# Shaping a nanobody against a cyclic nucleotide-binding domain

A tryptophan stands out on the target's surface, set in a strand among hydrophobic residues and arginines. It belongs to a cyclic nucleotide-binding domain-containing protein from Nocardioidaceae, and the binder is a 121-residue nanobody. Every structure and outcome here is a computed prediction, and none comes from an assay.

Target sequence: MSDTDHDLAALPGIGTLPAQTLRRVSELGRSLRIPADWTPIHQSEPADKAYLVLSGHLDVVRDGERVARLGPGSLAGEMGLVDHRLRNARLTTTDPVRVLAWTKEDFARLRRDLPDFDEHVRHVAQDRHHDNAS

Starting nanobody: DVQLQESGGGSVQAGGSLTLSCTASGLVSEINEMGWYRQAPGKERELIATIIDGLFKMYKDSVQGRFIITRDNTGDNTKSTVTLQMNRLKPEDTAVYYCNTRIEKRGLSTWGQGTRVTVSS

The two are predicted to dock like this:
Amino acid sequence: MSDTDHDLAALPGIGTLPAQTLRRVSELGRSLRIPADWTPIHQSEPADKAYLVLSGHLDVVRDGERVARLGPGSLAGEMGLVDHRLRNARLTTTDPVRVLAWTKEDFARLRRDLPDFDEHVRHVAQDRHHDNAS
Amino acid sequence: DVQLQESGGGSVQAGGSLTLSCTASGLVSEINEMGWYRQAPGKERELIATIIDGLFKMYKDSVQGRFIITRDNTGDNTKSTVTLQMNRLKPEDTAVYYCNTRIEKRGLSTWGQGTRVTVSS
């Protein structure tokens, strides 16, 4: 059992999913430490990975302006979370961030295989689209 | 244990290119991360590029778009080589560069001896 399993259960939103779902999510993912002042997603690049923030924050910057800040439990990347505010934006770190990362293929497999995870992802996308002016 | 052999450093004028190479032997199939750190005089050693599971490449912002990390194994999988292609070098890239390998499940981190890169303005 990895530290990632314990971290997922503590996250807002996703942490309410069944333990067996969180185990599968963690098993296909790779825990990464992103140092401060890095840019995991560059503006205008197609994302080929999905990320879940475990600790720290990813700043969303478009045209030099921070337009959002993604904290623990937030999803980002090529996972079908269509948030037009994240398009043409870079995601950067000001402080160290831990994330769980998946390839596009593995993320799609998780959504296909785990209906409660898929529903959570869709709910996040819906909220972000509807309410992402906040 | 993992043994590392680094090569490729030297001196170059600003705007030039260099390629660093680091070859790992021993436990190659268990190495989940290979990467490059650098240490300028009076500074702490900092991660600048890494490749995890052969899939996730990440770069420090100051080198993104200029440096390219790749990892290749020999056909018999007894050795793995991580390469850092450094393009459009700047004087601030002057440092000692260290190869690092990690085997997460063993808690094992192995460092190369360090390779000096000097970039003249």

Residues are numbered sequentially along each chain, without an antibody numbering scheme. That tryptophan is Trp38, and the nanobody's framework residues Leu47, Lys60 and Asp61 rest against it. Nearby, CDR2 lies across the target's Arg30, Leu32, Ile34, Lys49, Ala101 and Trp102.

Each candidate carries one or more substitutions in the nanobody and is compared with the template, the best design so far.

## F56L

What happens when leucine replaces Phe56 in CDR2?

Binding is predicted to weaken. Phe56 packs against the target's Lys49, Ala101 and Trp102, whereas the leucine candidate has no reliable pose. Leucine is also hydrophobic, so the patch may need the reach or flat face of a large ring.

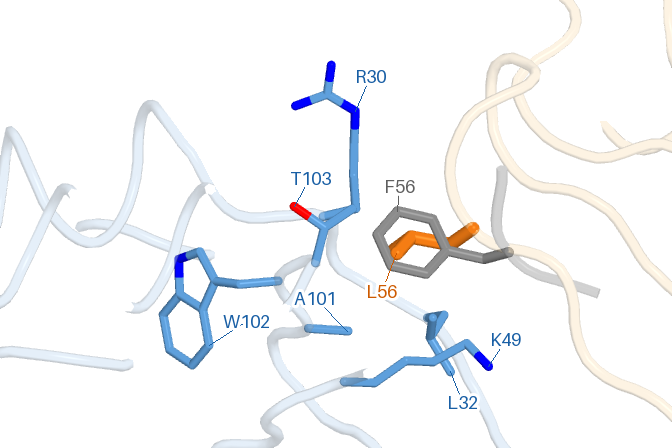
F56L beside target Lys49, Ala101 and Trp102, with the old side chain gray, the new one orange and target residues blue. Throughout, dashed lines are the polar contacts of just the one model drawn; the text follows the consensus of the predictions, so the two can differ.

## M58L

How does leucine fare in place of CDR2's Met58?

It ranks about the same, and the template stays. Methionine touches the target's Leu32, Ile34 and Trp38, while leucine keeps only Trp38. The lost contacts apparently count for little here.

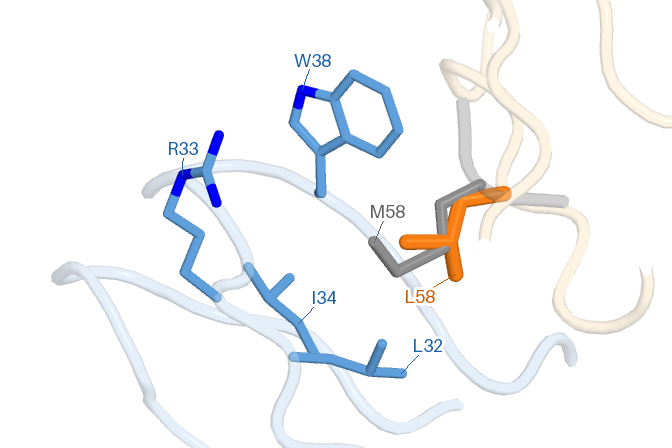
M58L with target Leu32, Ile34 and Trp38.

## F56H

What does histidine do at position 56?

Predicted affinity falls. Phenylalanine's packing on the target's Lys49, Ala101 and Trp102 gives way to an uncertain pose. Histidine is aromatic, but its smaller, more polar ring probably suits these nonpolar surfaces less well.

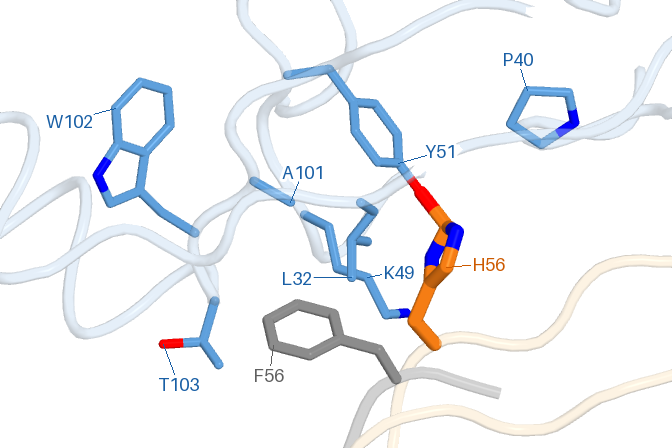
F56H near target Lys49, Ala101 and Trp102.

## F56V

And if Phe56 becomes valine?

The candidate is predicted to bind worse, and the model cannot place it with confidence. A short, branched side chain is unlikely to span the distance from the target's Lys49 to Trp102 as the ring does.

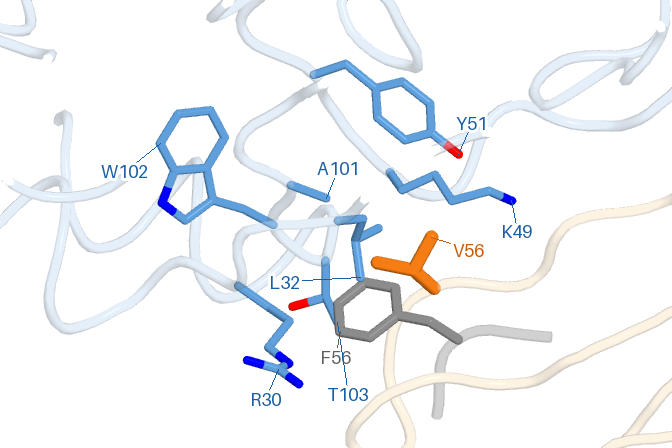
F56V among target Lys49, Ala101 and Trp102.

## M58I

What comes of isoleucine at position 58?

It ranks worse, with no dependable pose to replace methionine's fit against the target's Leu32, Ile34 and Trp38. Since its isomer leucine is tolerated, the likely trouble is shape: isoleucine branches right next to the backbone.

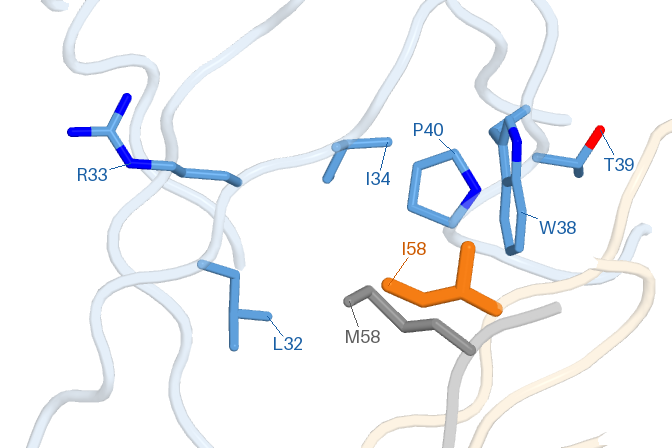
M58I with target Leu32, Ile34 and Trp38.

## L55Q/F56L/Y59L

How do glutamine at 55 and leucines at 56 and 59 fare together?

This candidate is less likely to bind, by the model, and its pose is unresolved. In the template, CDR2's Leu55 grazes the target's Lys49 and Thr103, and Tyr59 brushes Trp38. Losing Phe56 could be explanation enough, since F56L ranks worse alone, so little can be said about the other substitutions.

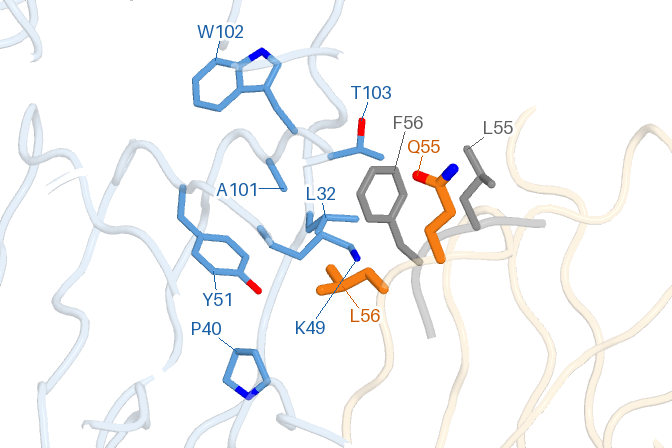
L55Q and F56L near target Lys49, Trp102 and Thr103.

## Y59L

What does Y59L do by itself?

Predicted binding is essentially unchanged, so the template is kept. Leucine, like tyrosine, only skims the target's Trp38, suggesting that the ring contributes little in this pose.

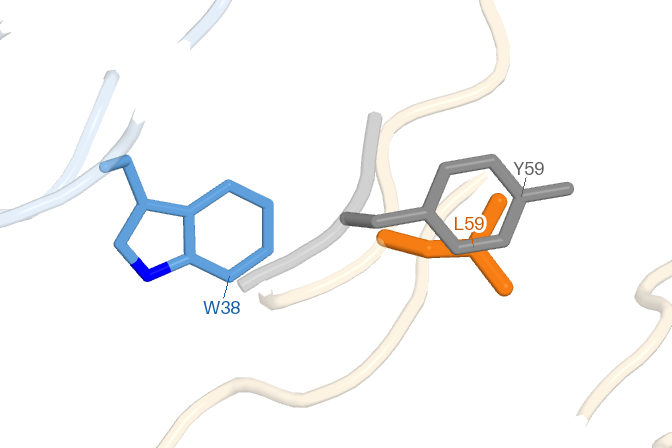
Y59L beside target Trp38.

## M58W

What follows when Met58 becomes tryptophan?

The substitution is predicted to weaken binding, and no convincing pose emerges. The space bounded by the target's Leu32, Ile34 and Trp38 accepts methionine or leucine but may be too tight for a rigid double ring.

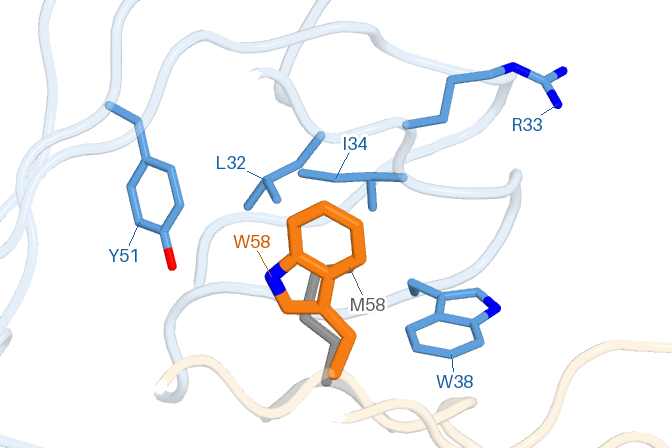
M58W laid onto the template's pose, with target Leu32, Ile34 and Trp38.

## L55M

How does methionine compare with Leu55?

The two rank about level, and leucine stays. The longer methionine packs against the target's Thr103, where leucine makes only glancing contact with Thr103 and Lys49. The closer contact brings no evident gain.

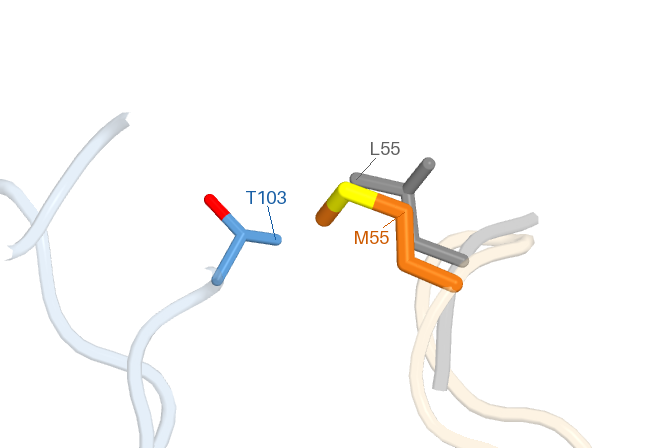
L55M next to target Thr103.

## F56N/M58F/Y59M

What about asparagine at 56, phenylalanine at 58 and methionine at 59?

Together they are predicted to bind worse, with no trustworthy pose. The candidate gives up the ring that lies on the target's Trp102 and puts a bulky one where Met58 meets Trp38. Both changes resemble earlier setbacks, but their effects cannot be separated.

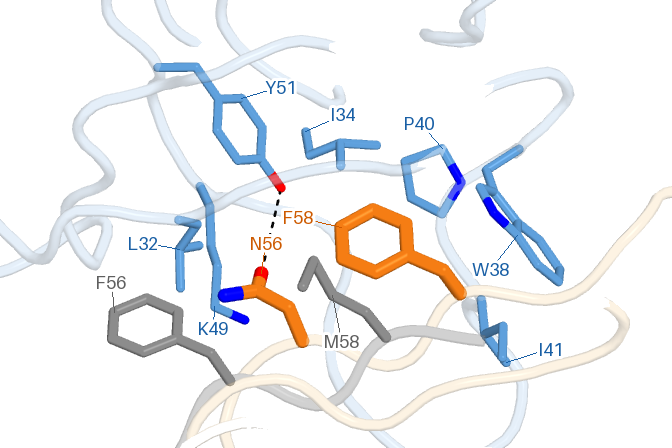
F56N and M58F with target Leu32, Ile34, Trp38 and Lys49.

## K57G

What happens when CDR2's Lys57 becomes glycine?

Predicted affinity rises sharply, and this candidate becomes the template. Neither lysine nor glycine makes a steady contact with the target, but the pose shifts. The nanobody's Leu55 now packs on the target's Arg30 and Ala101, while Phe56 leaves Ala101. Asp53 trades its salt bridge with target Arg30 for a backbone hydrogen bond.

These exchanges do not obviously explain so large a gain. Glycine may let the loop adopt a shape, or approach the target, in a way that a side chain hinders.

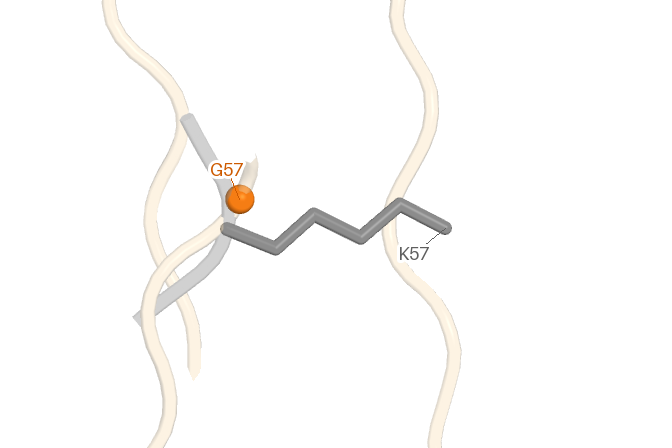
K57G, with no target residue close enough to be drawn.

## S29L/L55V/Y59L

On the glycine template, what do leucine at 29, valine at 55 and leucine at 59 do?

They are predicted to strengthen binding, and all three are carried forward. Position 29, in CDR1, has no steady contact before or after. Where Leu55 lies on the target's Arg30, Ala101 and Trp102, Val55 packs on Thr103 and makes a backbone hydrogen bond to Lys49. Leu59 swaps tyrosine's light touch on target Trp38 for packing on Ile41 and a backbone-to-backbone hydrogen bond with Thr39.

The pose moves again: Asp53 regains its salt bridge with the target's Arg30, and Phe56 gains Arg30 and Leu32 but leaves Tyr51. Backbone pairing with the target's strand may help, though no single substitution can take the credit. Y59L alone was neutral on the starting design.

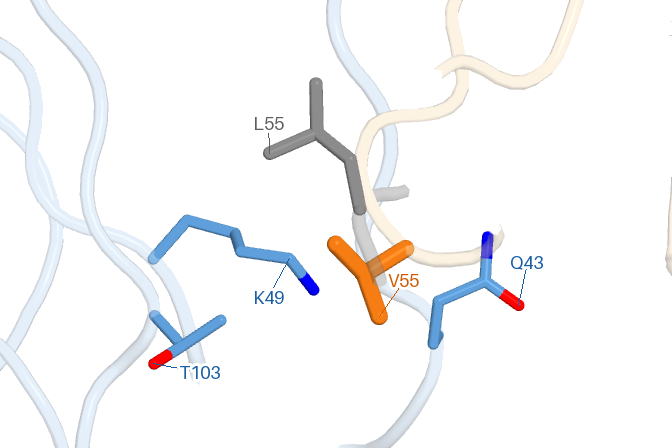
L55V with target Gln43, Lys49 and Thr103, the old binder laid onto the new pose.

## G57I

What does isoleucine do at position 57?

The candidate ranks far worse. In the current template, Gly57 forms a backbone-to-backbone hydrogen bond with the target's Ile41. Isoleucine loses that bond and packs on Gln43 instead, probably because its side chain holds the backbones apart.

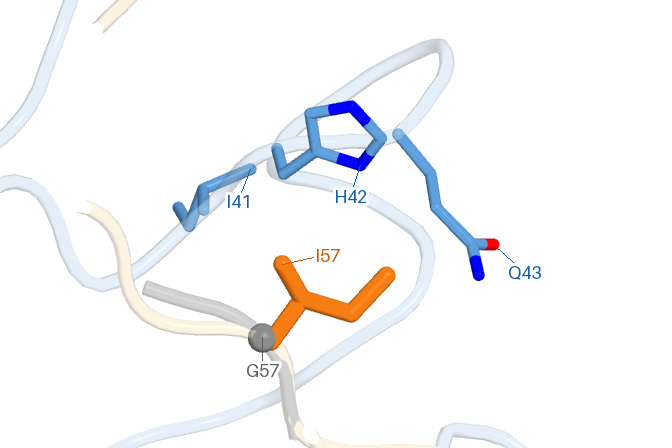
G57I beside target Ile41, His42 and Gln43.

## F56Y

How does tyrosine compare with Phe56?

It is more likely to bind, by the model, and joins the template. The ring keeps its packing on the target's Arg30, Leu32, Lys49, Ala101 and Trp102, and Tyr56 adds hydrogen bonds to the backbone of Ala101 and Thr103. The hydroxyl seems to find polar partners without sacrificing the fit that smaller residues apparently lack.

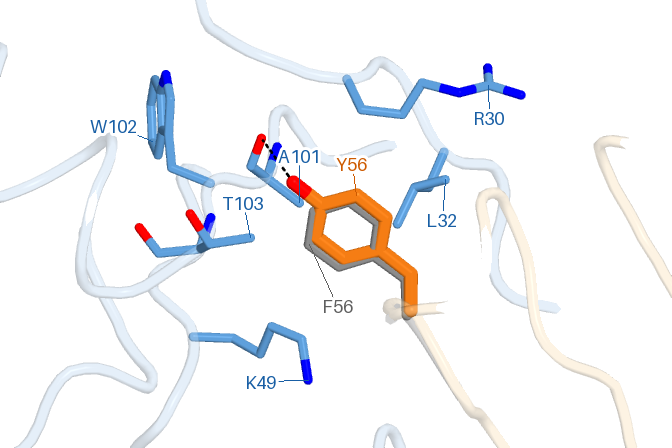
F56Y among target Arg30, Leu32, Lys49, Ala101, Trp102 and Thr103.

## G57F

What if Gly57 becomes phenylalanine?

Predicted affinity falls steeply. The backbone bond to the target's Ile41 disappears, and the ring finds no steady partner. As the pose shifts, Tyr56 loses its packing on target Leu32 and its hydrogen bond to Ala101. New contacts, including a salt bridge from the nanobody's Glu33 to target Arg33, evidently do not compensate.

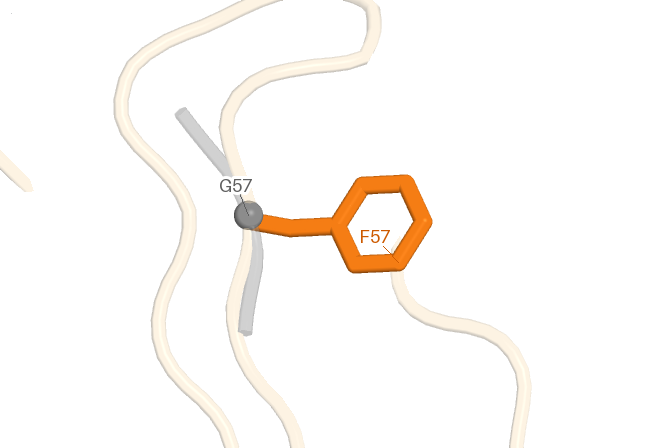
G57F, with the old binder laid onto the new pose and no target residue close enough to be drawn.

## G57A/L59Y/R102Q

What comes of alanine at 57, tyrosine back at 59 and glutamine at CDR3 position 102?

The combination is predicted to bind far worse. Ala57 lacks glycine's bond to the target's Ile41 and only brushes Pro40. Tyr59 keeps the backbone bond with Thr39 but loses leucine's packing on Ile41. Position 102 has no steady contact either way. Elsewhere, Met58 gains target Pro40, and the framework's Gln64 loses its hydrogen bond to target Arg90. Even a methyl group at 57 may be too much, although this candidate does not isolate it.

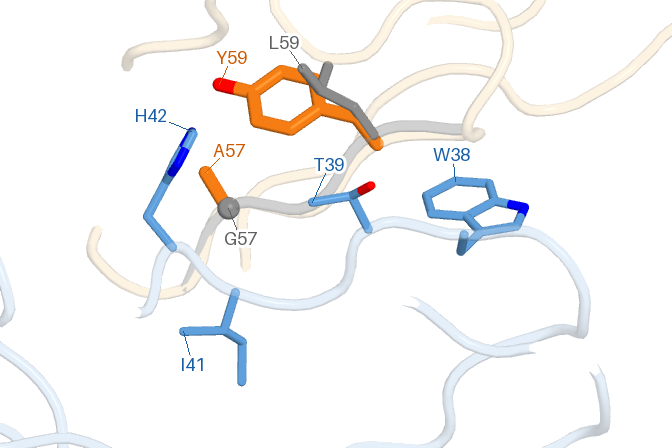
G57A and L59Y with target Trp38, Thr39, Ile41 and His42.

## What does this target want from a binder?

The best design carries S29L/L55V/F56Y/K57G/Y59L. It ranks far better than the start, and its predicted interface is confident.

Final nanobody: DVQLQESGGGSVQAGGSLTLSCTASGLVLEINEMGWYRQAPGKERELIATIIDGVYGMLKDSVQGRFIITRDNTGDNTKSTVTLQMNRLKPEDTAVYYCNTRIEKRGLSTWGQGTRVTVSS

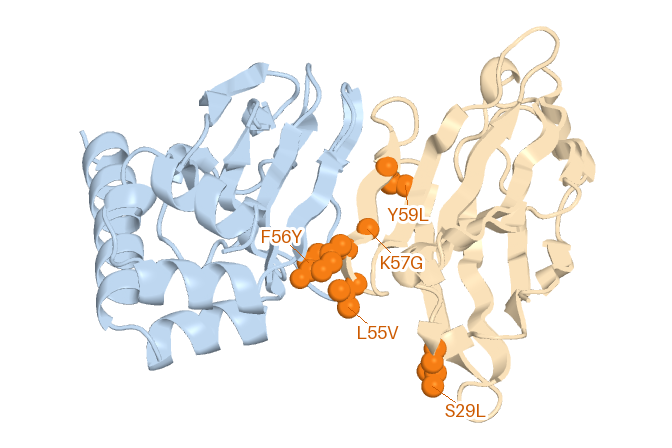
The final complex, with the target pale blue, the binder pale orange and the side chains that differ from the start as orange spheres.

The predictions favor a CDR2 that lies backbone to backbone with the target, with Gly57 bonded to Ile41 and Leu59 to Thr39. They favor a large aromatic ring at binder position 56, ideally tyrosine, which packs between the target's Arg30, Leu32, Lys49, Ala101 and Trp102 and bonds to nearby backbone. At 58, methionine suits the target's Ile34 and Trp38, and leucine does about as well in the starting design. Val55 and Leu59 are favored as part of a group, and Leu29 has no evident role.

Other contacts support this core, though no substitution tests them. The binder's Asp53 forms a salt bridge with target Arg30, Leu47 and Lys60 rest on Trp38, and Asp61 and Gln64 engage Thr39 and Arg90.

The predictions argue against smaller residues at 56, against isoleucine or tryptophan at 58 and, most strongly, against giving position 57 a side chain.